Researcher: The target is a 2'-5' RNA ligase family protein from Owenweeksia hongkongensis. Where does my 66-residue minibinder sit on it?

Target sequence: MELFTNKQILKVYYILIESPNGVKNEVNTQKQNFKNWIGYGNKLNSPPHISLVQFKLDIQREEILLTELNGIVLKQPKFAAKTLGIEGFENNRLISISIAPEPLKSLHALIISTLRMVVRVAHLKVKKLSYPHITIGHVPVEKDFNSNYARFKSIEFMREFEINKITLLVESESPNRKWDKVKDFYLQ

Starting binder: MDLALTLDEDEEVYPASADPDSKVDEDGYPIDENGEYIFYYRSKDGNIKTITGDKEFFEDVLFQLQ

Predicted complex (target, then binder):
């Protein structure tokens, strides 16, 4: 027997949707406003995106993952995402741009089903897409939340943008970055 | 570490809020005397307890909030 089960190398994978450049620039403006207004740094410094799912998979099975994801995503039509404005979540002190759940929720469910039932990934962690969003920032101090969120309430963020791809990332082995891009999967 | 990756629906981990006497990092997040970050964990039943974690755990918590 040449293979040992204890030689499994689990890596953390992450599937997200990158914001298009136009929307990305506008979201980055809001992230900068957040930083300027709150007076603290913003540890949520990743490029604007919509999170879909995180999971673990043996690196030796990555090719199966790529094949199955490509097979389902290639068949899905492009669609428009619609932002619903900026919302604040007082419990966990997040400020984010809300996104209409449909049709994104259907694509998300297909991806989750494939990961769970076909690829059979480990430690599947599904983002709750009854409330999809693009995060602006996290307020470190509870007493500052309401005043900071109030600054965003008057900002209209009503955009429509095309979702034409899904991005797969894997945890980086480099100490200088958290994620490496594995592949973009384009919708029809 | 595993806790941040295994949260069920309706469970939540998020950073604790600093008060004026808190020791904080460069971005205002509270840390304890051992340099560990401080979080709230809310169970499905709504019970809240304080937990701590290192910088890697903190980054995982922030990732999961995004």
């Amino acid at each position: 027997m040449e293979l040992f089960t204890n030689k499994q190398i689990l890596k953390v994978y992450y599937i997200l949707i990158e914001s298009p450049n136009g929307v990305k620039n506008e979201v980055n403006t809001q992230k900068q406003n957040f930083k300027n207004w709150i007076g603290y740094g913003n540890k949520l410094n990743s490029p604007p995106h919509i999170s879909l799912v995180q999971f673990k998979l043996d690196i030796q099975r990555e090719e199966i993952l790529l094949t199955e994801l490509n097979g389902i995503v290639l068949k899905q039509p492009k669609f428009a995402a619609k932002t619903l404005g900026i919302e604040g979540f007082e419990n966990n002190r997040l400020i984010s741009i809300s996104i209409a759940p449909e049709p994104l929720k259907s694509l998300h469910a297909l991806i989750i089903s494939t990961l769970r039932m076909v690829v059979r990934v480990a430690h599947l962690k599904v983002k709750k897409l009854s409330y999809p969003h693009i995060t602006i920032g996290h307020v470190p101090v509870e007493k500052d939340f309401n005043s900071n969120y109030a600054r965003f309430k008057s900002i209209e963020f009503m955009r429509e943008f095309e979702i034409n791809k899904i991005t797969l990332l894997v945890e980086s082995e480099s100490p200088n970055r958290k994620w490496d891009k594995v592949k973009d999967f384009y919708l029809q | 570490m595993d806790l941040a990756l295994t949260l069920d629906e309706d469970e939540e981990v998020y950073p604790a809020s600093a008060d004026p006497d808190s020791k904080v990092d460069e971005d205002g997040y509270p840390i304890d005397e051992n340099g560990e970050y401080i979080f709230y964990y809310r169970s499905k039943d709504g019970n809240i307890k304080t937990i701590t974690g290192d910088k890697e755990f903190f980054e995982d918590v922030l990732f999961q909030l995004q």

Modeller: The site spans target strands carrying Tyr14, Gln54, Arg93, His133, Thr135 and His138, and loops around Gly41, Asn92 and Lys127. All structures and binding outcomes here are computed predictions, not laboratory measurements. Each design mutates the parent sequence, meaning the best binder so far.

Researcher: Does phenylalanine 63 to leucine make the binder stick better?

Modeller: No, predicted binding is far worse. Phe63, in the binder's helix, rests against target Tyr14 and Gln54 and makes a backbone hydrogen bond to Lys127. The leucine design cannot be placed reliably, perhaps because this patch needs a broad aromatic face.

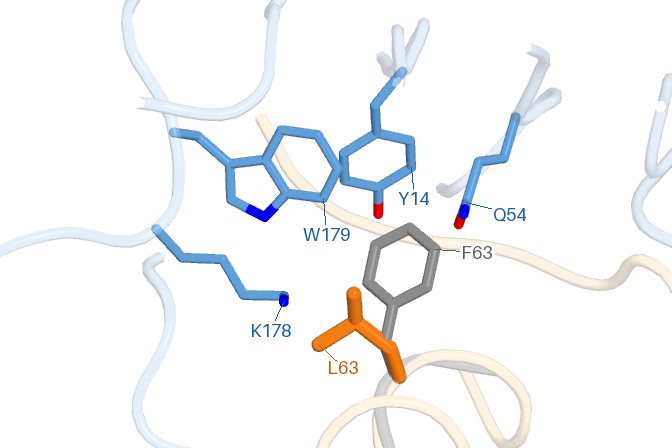
Phenylalanine 63 to leucine on the parent pose, with the old side chain gray, the new one orange, and target residues including Tyr14 and Gln54 blue. Throughout, dashed lines are the polar contacts of just the one model drawn; the text counts only contacts that most of the models share.

Researcher: Briefly: threonine 6 to aspartate with tyrosine 14 to tryptophan, and binding?

Modeller: The pair greatly impairs predicted binding, leaving the placement uncertain. Binder loop residue Thr6 has no stable contact, while its strand residue Tyr14 lies against target Asn91 and Asn92. Tryptophan may be too bulky there, but either mutation could be responsible.

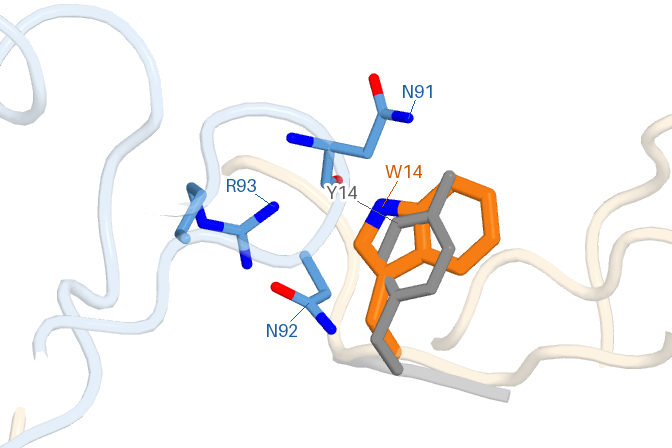
Tyrosine 14 to tryptophan on the parent pose, beside target Asn91, Asn92 and Arg93.

Researcher: What is the net effect of tyrosine 37 to glutamate?

Modeller: A large predicted loss, with no dependable bound arrangement. Tyr37, in the binder's second strand, makes no lasting target contact, so the contacts do not explain this. Replacing a ring with a charge might disturb the binder's own fold.

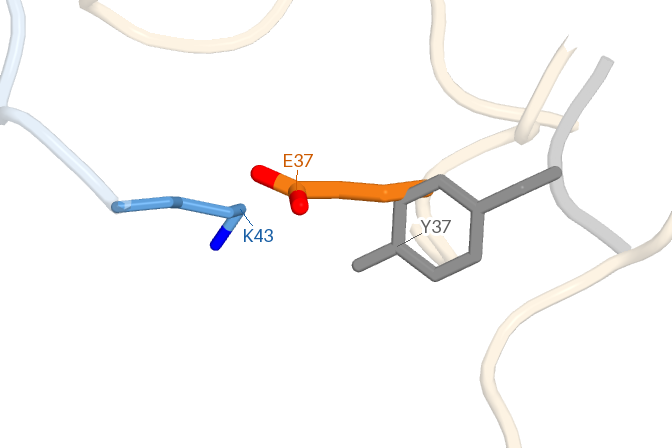
Tyrosine 37 to glutamate on the parent pose, with target Lys43.

Researcher: Should I expect leucine 62 to phenylalanine to boost binding?

Modeller: No, expect a steep decline. The binder's helical Leu62 nestles against target Lys43 and Leu44, and the mutant has no clear docking position. Phenylalanine is also hydrophobic, so its larger, rigid shape may be the difficulty.

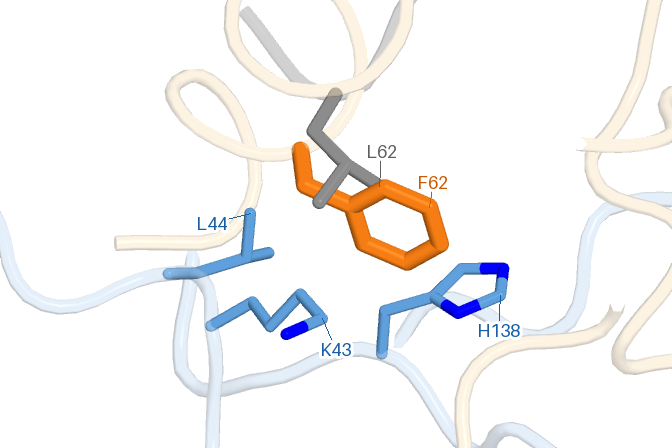
Leucine 62 to phenylalanine on the parent pose, near target Lys43, Leu44 and His138.

Researcher: What happens with phenylalanine 58 to tyrosine and phenylalanine 63 to valine?

Modeller: Predicted binding drops sharply, and the new contacts are uncertain. In the parent's helix, Phe58 meets target Lys43, and Phe63 meets target Tyr14 and Gln54. Valine removes a ring and suits helices poorly, though tyrosine's added hydroxyl could also contribute.

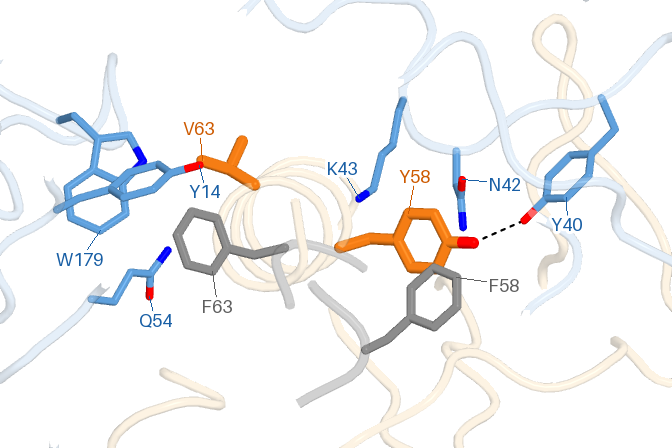
Phenylalanine 58 to tyrosine and phenylalanine 63 to valine, with target Tyr14, Lys43 and Gln54.

Researcher: Does aspartate 25 to phenylalanine, with phenylalanine 63 to leucine, favour or disfavour binding?

Modeller: It strongly disfavours predicted binding, and no convincing complex emerges. Binder loop residue Asp25 forms a salt bridge with target Lys43, which phenylalanine cannot do. However, Leu63 is already damaging alone, so the cost of losing that bridge is unknown.

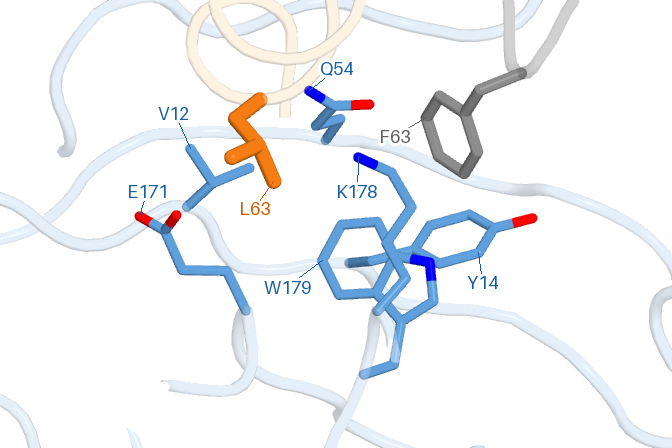
Phenylalanine 63 to leucine on the parent pose, with target Val12, Tyr14 and Gln54.

Researcher: Does serine 17 to valine give a tighter hold?

Modeller: No, modelled binding is much weaker, with no settled placement. Ser17, in a binder loop, sits against target Glu142 and hydrogen bonds to its backbone. Valine is bulkier and lacks a hydroxyl, which probably suits this polar contact poorly.

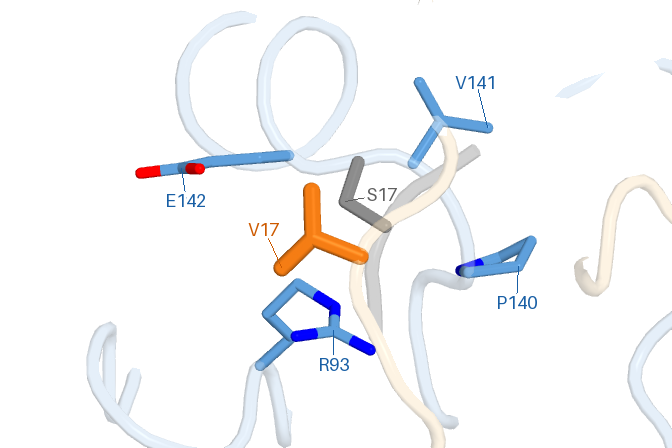
Serine 17 to valine, with target Arg93, Pro140, Val141 and Glu142.

Researcher: In brief, tyrosine 14 to tryptophan plus leucine 62 to methionine?

Modeller: Together they severely impair predicted binding, and the interface is unresolved. In the parent, binder Tyr14 contacts target Asn91 and Asn92, and binder Leu62 contacts target Lys43 and Leu44. Tryptophan now appears in two poor designs, making it a suspect, but neither isolates it.

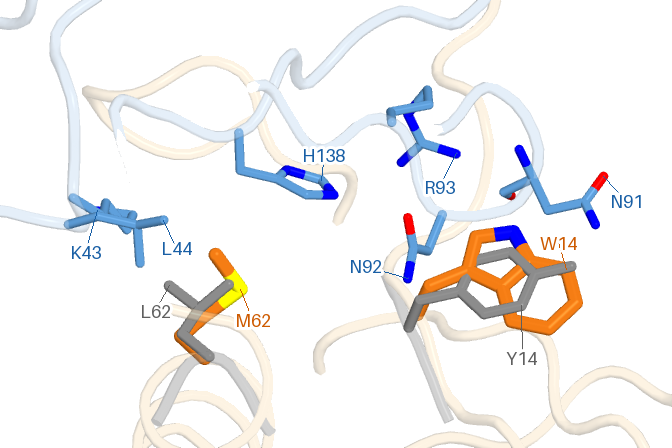
Tyrosine 14 to tryptophan and leucine 62 to methionine on the parent pose, with target Lys43, Leu44, Asn91 and Asn92.

Researcher: What is the net effect of phenylalanine 63 to tryptophan and leucine 65 to threonine?

Modeller: A heavy loss in computed binding, without a trustworthy placement. Binder Leu65, near Phe63 in the helix, leans on target Asn92, Leu94 and His138. Threonine offers less hydrophobic surface, while tryptophan may crowd target Tyr14 and Gln54. Their effects cannot be separated.

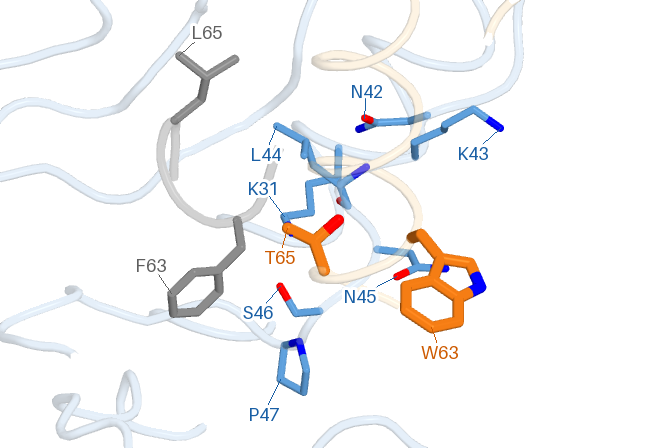
Phenylalanine 63 to tryptophan and leucine 65 to threonine, with target Lys31 and Asn42 through Pro47.

Researcher: Should I expect a boost from glutamine 64 to methionine and glutamine 66 to leucine?

Modeller: Yes, a boost is predicted, and this design becomes the parent sequence. In the binder's helix, Met64 keeps the backbone hydrogen bond to target Lys127 and adds packing against Val126, a natural partner for a hydrophobic side chain. Terminal Leu66 gives up glutamine's contact with target Leu44 and its hydrogen bond to Ser46, but retains backbone bonds to His133 and Thr135.

Elsewhere, binder Ala18 gains a backbone hydrogen bond with target Pro140. Binder Glu9, Glu26 and Tyr29 lose their respective contacts with target Lys128, Lys43 and Pro140. The new packing plausibly helps, but the credit belongs to the pair.

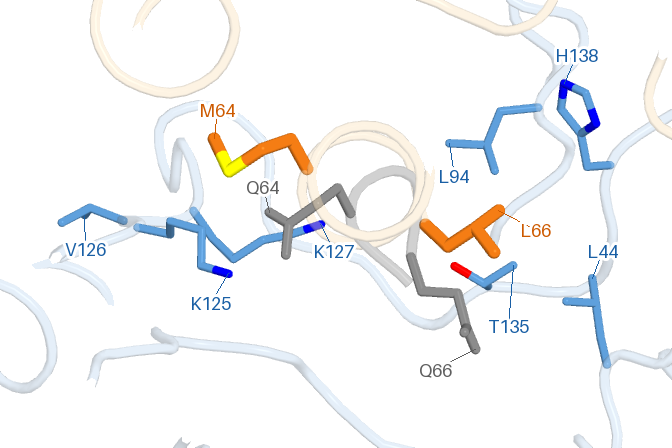
Glutamine 64 to methionine and glutamine 66 to leucine, with target Leu44, Val126, Lys127 and Thr135.

Researcher: What happens to binding with glycine 28 to alanine?

Modeller: It is predicted to fall a long way, with no reliable docking. Binder Gly28 only grazes target Pro140, so contacts explain little. Its loop may need a backbone turn that glycine makes easily and alanine resists.

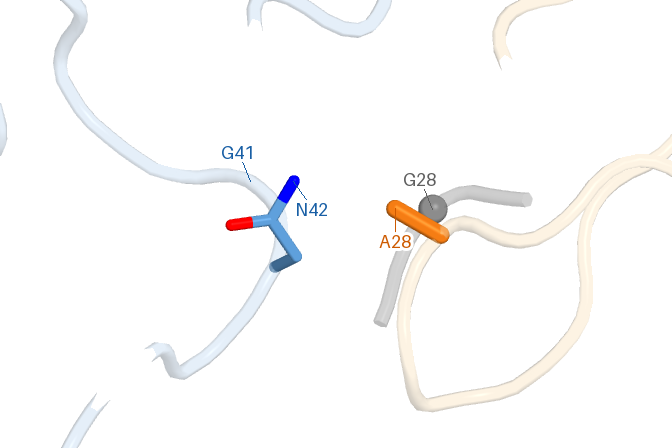
Glycine 28 to alanine on the parent pose, near target Gly41 and Asn42.

Researcher: Comment on whether tyrosine 14 to glutamine favours binding.

Modeller: It strongly disfavours modelled binding and leaves the binder's position unclear. Glutamine can hydrogen bond but lacks the flat ring that lies against target Asn91 and Asn92. This single mutation suggests that tyrosine's shape matters on this binder strand.

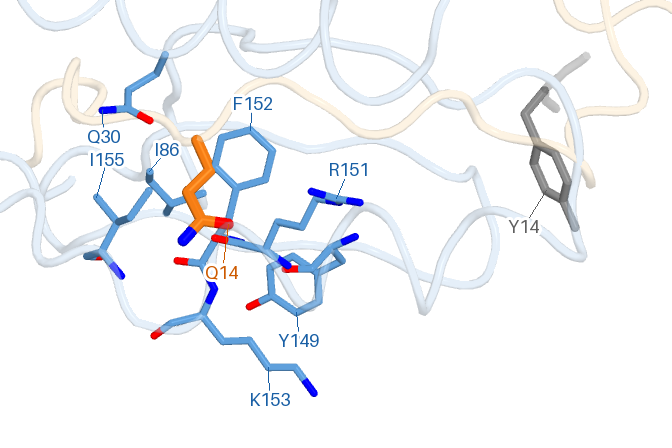
Tyrosine 14 to glutamine on the parent pose, with target Ile86, Tyr149 and Phe152.

Researcher: Does leucine 65 to aspartate make the binder stick better?

Modeller: No, predicted binding is far worse, with no credible complex. In the current parent, Leu65 presses against target Asn92 and His138. Although those neighbours are polar, aspartate probably fills the space poorly and brings a charge that is costly to bury.

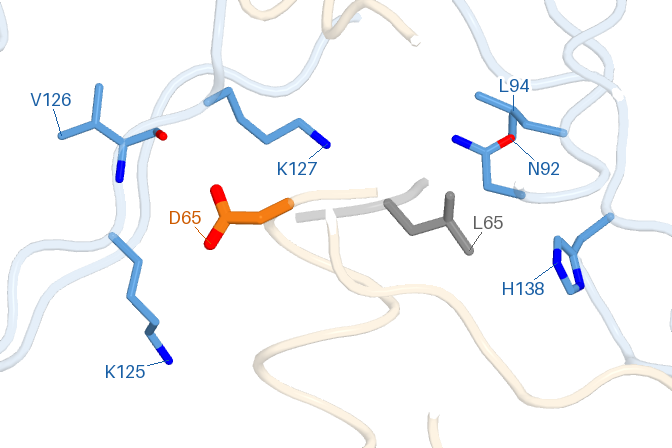
Leucine 65 to aspartate on the parent pose, with target Asn92, Leu94 and His138.

Researcher: Briefly: glutamate 26 to valine with aspartate 27 to tyrosine?

Modeller: They greatly impair predicted binding, and the new contacts cannot be assigned. Binder Glu26 only brushes target Tyr40, while binder Asp27 rests on target Asn42. Losing two charges and adding a ring may reshape this binder loop, but neither mutation is isolated.

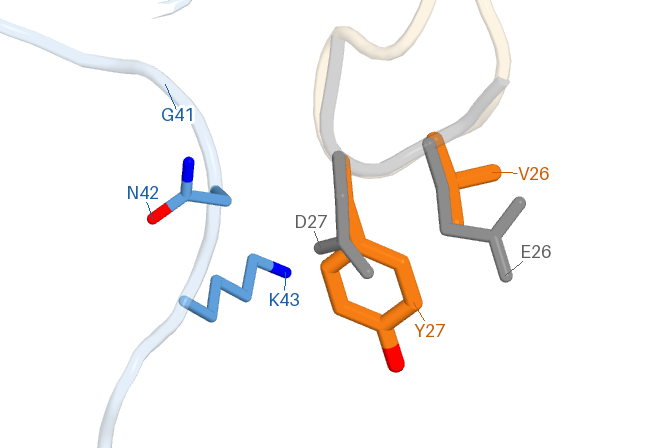
Glutamate 26 to valine and aspartate 27 to tyrosine on the parent pose, with target Gly41, Asn42 and Lys43.

Researcher: What is the net effect of tyrosine 29 to lysine and glutamate 56 to arginine?

Modeller: A large predicted loss, with the placement in doubt. The binder's loop Tyr29 and helical Glu56 make only marginal contact with target His138 and Lys56, respectively. Both mutations add positive charge, which this lysine-rich surface may repel, but such faint contacts cannot establish the cause.

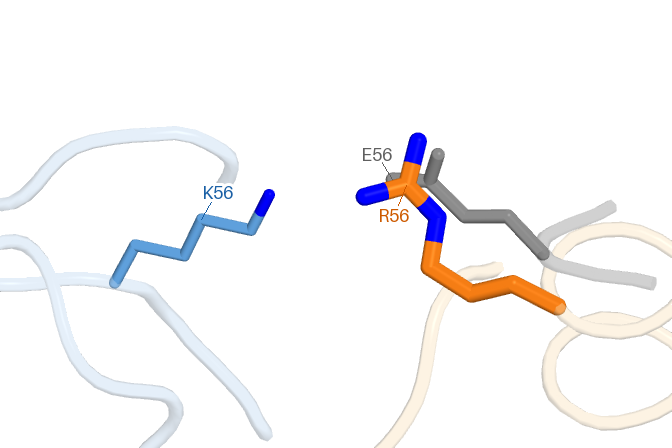
Glutamate 56 to arginine on the parent pose, with target Lys56.

Researcher: Should I expect glutamate 12 to glutamine to boost binding?

Modeller: No, expect essentially no change, so the parent keeps Glu12. This binder strand residue hydrogen bonds to target Asn92, whereas glutamine scarcely reaches it. Neither that bond nor the charge appears essential.

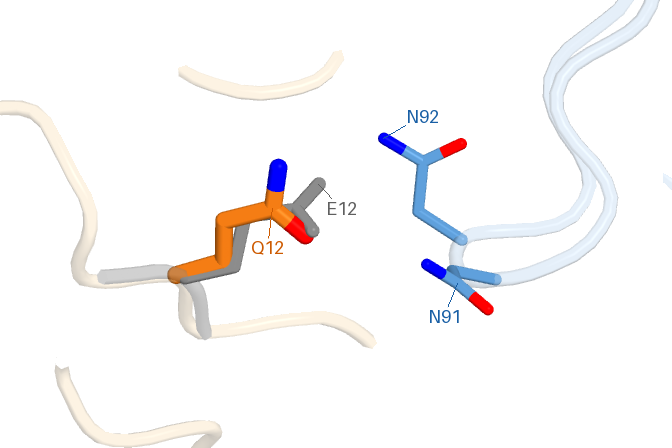
Glutamate 12 to glutamine, beside target Asn91 and Asn92.

Researcher: What happens with leucine 62 to methionine alone?

Modeller: Predicted binding goes up, and the mutation joins the parent sequence. Neither leucine in the preceding parent nor methionine holds a steady target contact from this helix position, so direct contacts do not explain the gain.

Elsewhere, binder Glu11 gains a backbone hydrogen bond to target Lys128, and binder Asp27 and Tyr29 gain packing against target Gly41 and Pro140, respectively. Binder Leu5 loses contact with target Lys125, and Ala18 loses its bond to target Pro140. Flexible methionine may let the binder settle differently. This also deepens suspicion of tryptophan in the earlier pairing, although that design has a different parent.

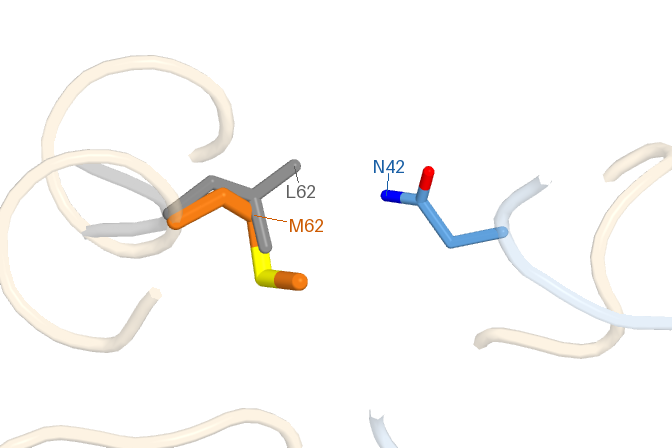
Leucine 62 to methionine, with target Asn42.

Researcher: Which design is best overall?

Modeller: The one combining glutamine 64 to methionine, glutamine 66 to leucine and leucine 62 to methionine. It is predicted to bind far better than the starting binder, with a confidently modelled interface.

Final binder: MDLALTLDEDEEVYPASADPDSKVDEDGYPIDENGEYIFYYRSKDGNIKTITGDKEFFEDVMFMLL

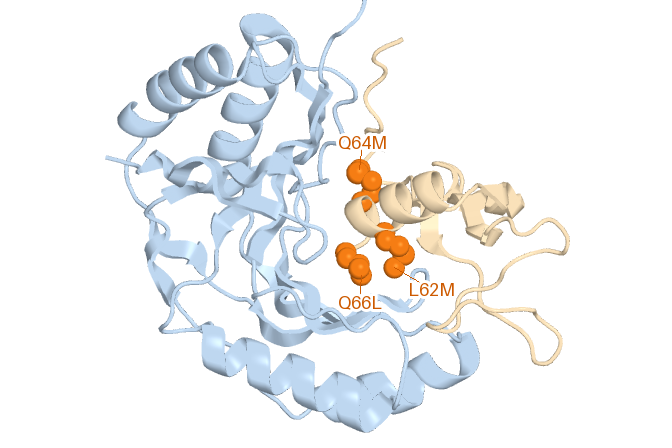
The whole final complex, with the target pale blue, the binder pale orange and the mutated side chains as orange spheres.

Researcher: What does this target want from a binder?

Modeller: The predictions favour a hydrophobic helix end held by backbone hydrogen bonds to target Lys127, His133 and Thr135. On the binder, that means phenylalanine at 63 against target Tyr14, Ser51, Val53 and Gln54, and leucine at 65 against target Asn92 and His138. Binder Met64 and Leu66 are favoured as a pair, and flexible Met62 seems to help indirectly.

They also favour keeping the binder's aromatic Tyr14 against target Asn91 and Asn92, its small, polar Ser17 at target Glu142, and its Gly28 and Tyr37, possibly for the fold. Binder position 12 tolerates glutamine.

They argue against leucine at 63, phenylalanine at 62, aspartate at 65, glutamine at 14 and valine at 17. Tryptophan at 14 or 63, removing the loop acids at 25 to 27, and adding positive charge at 29 and 56 also look risky, though that evidence comes only from paired mutations.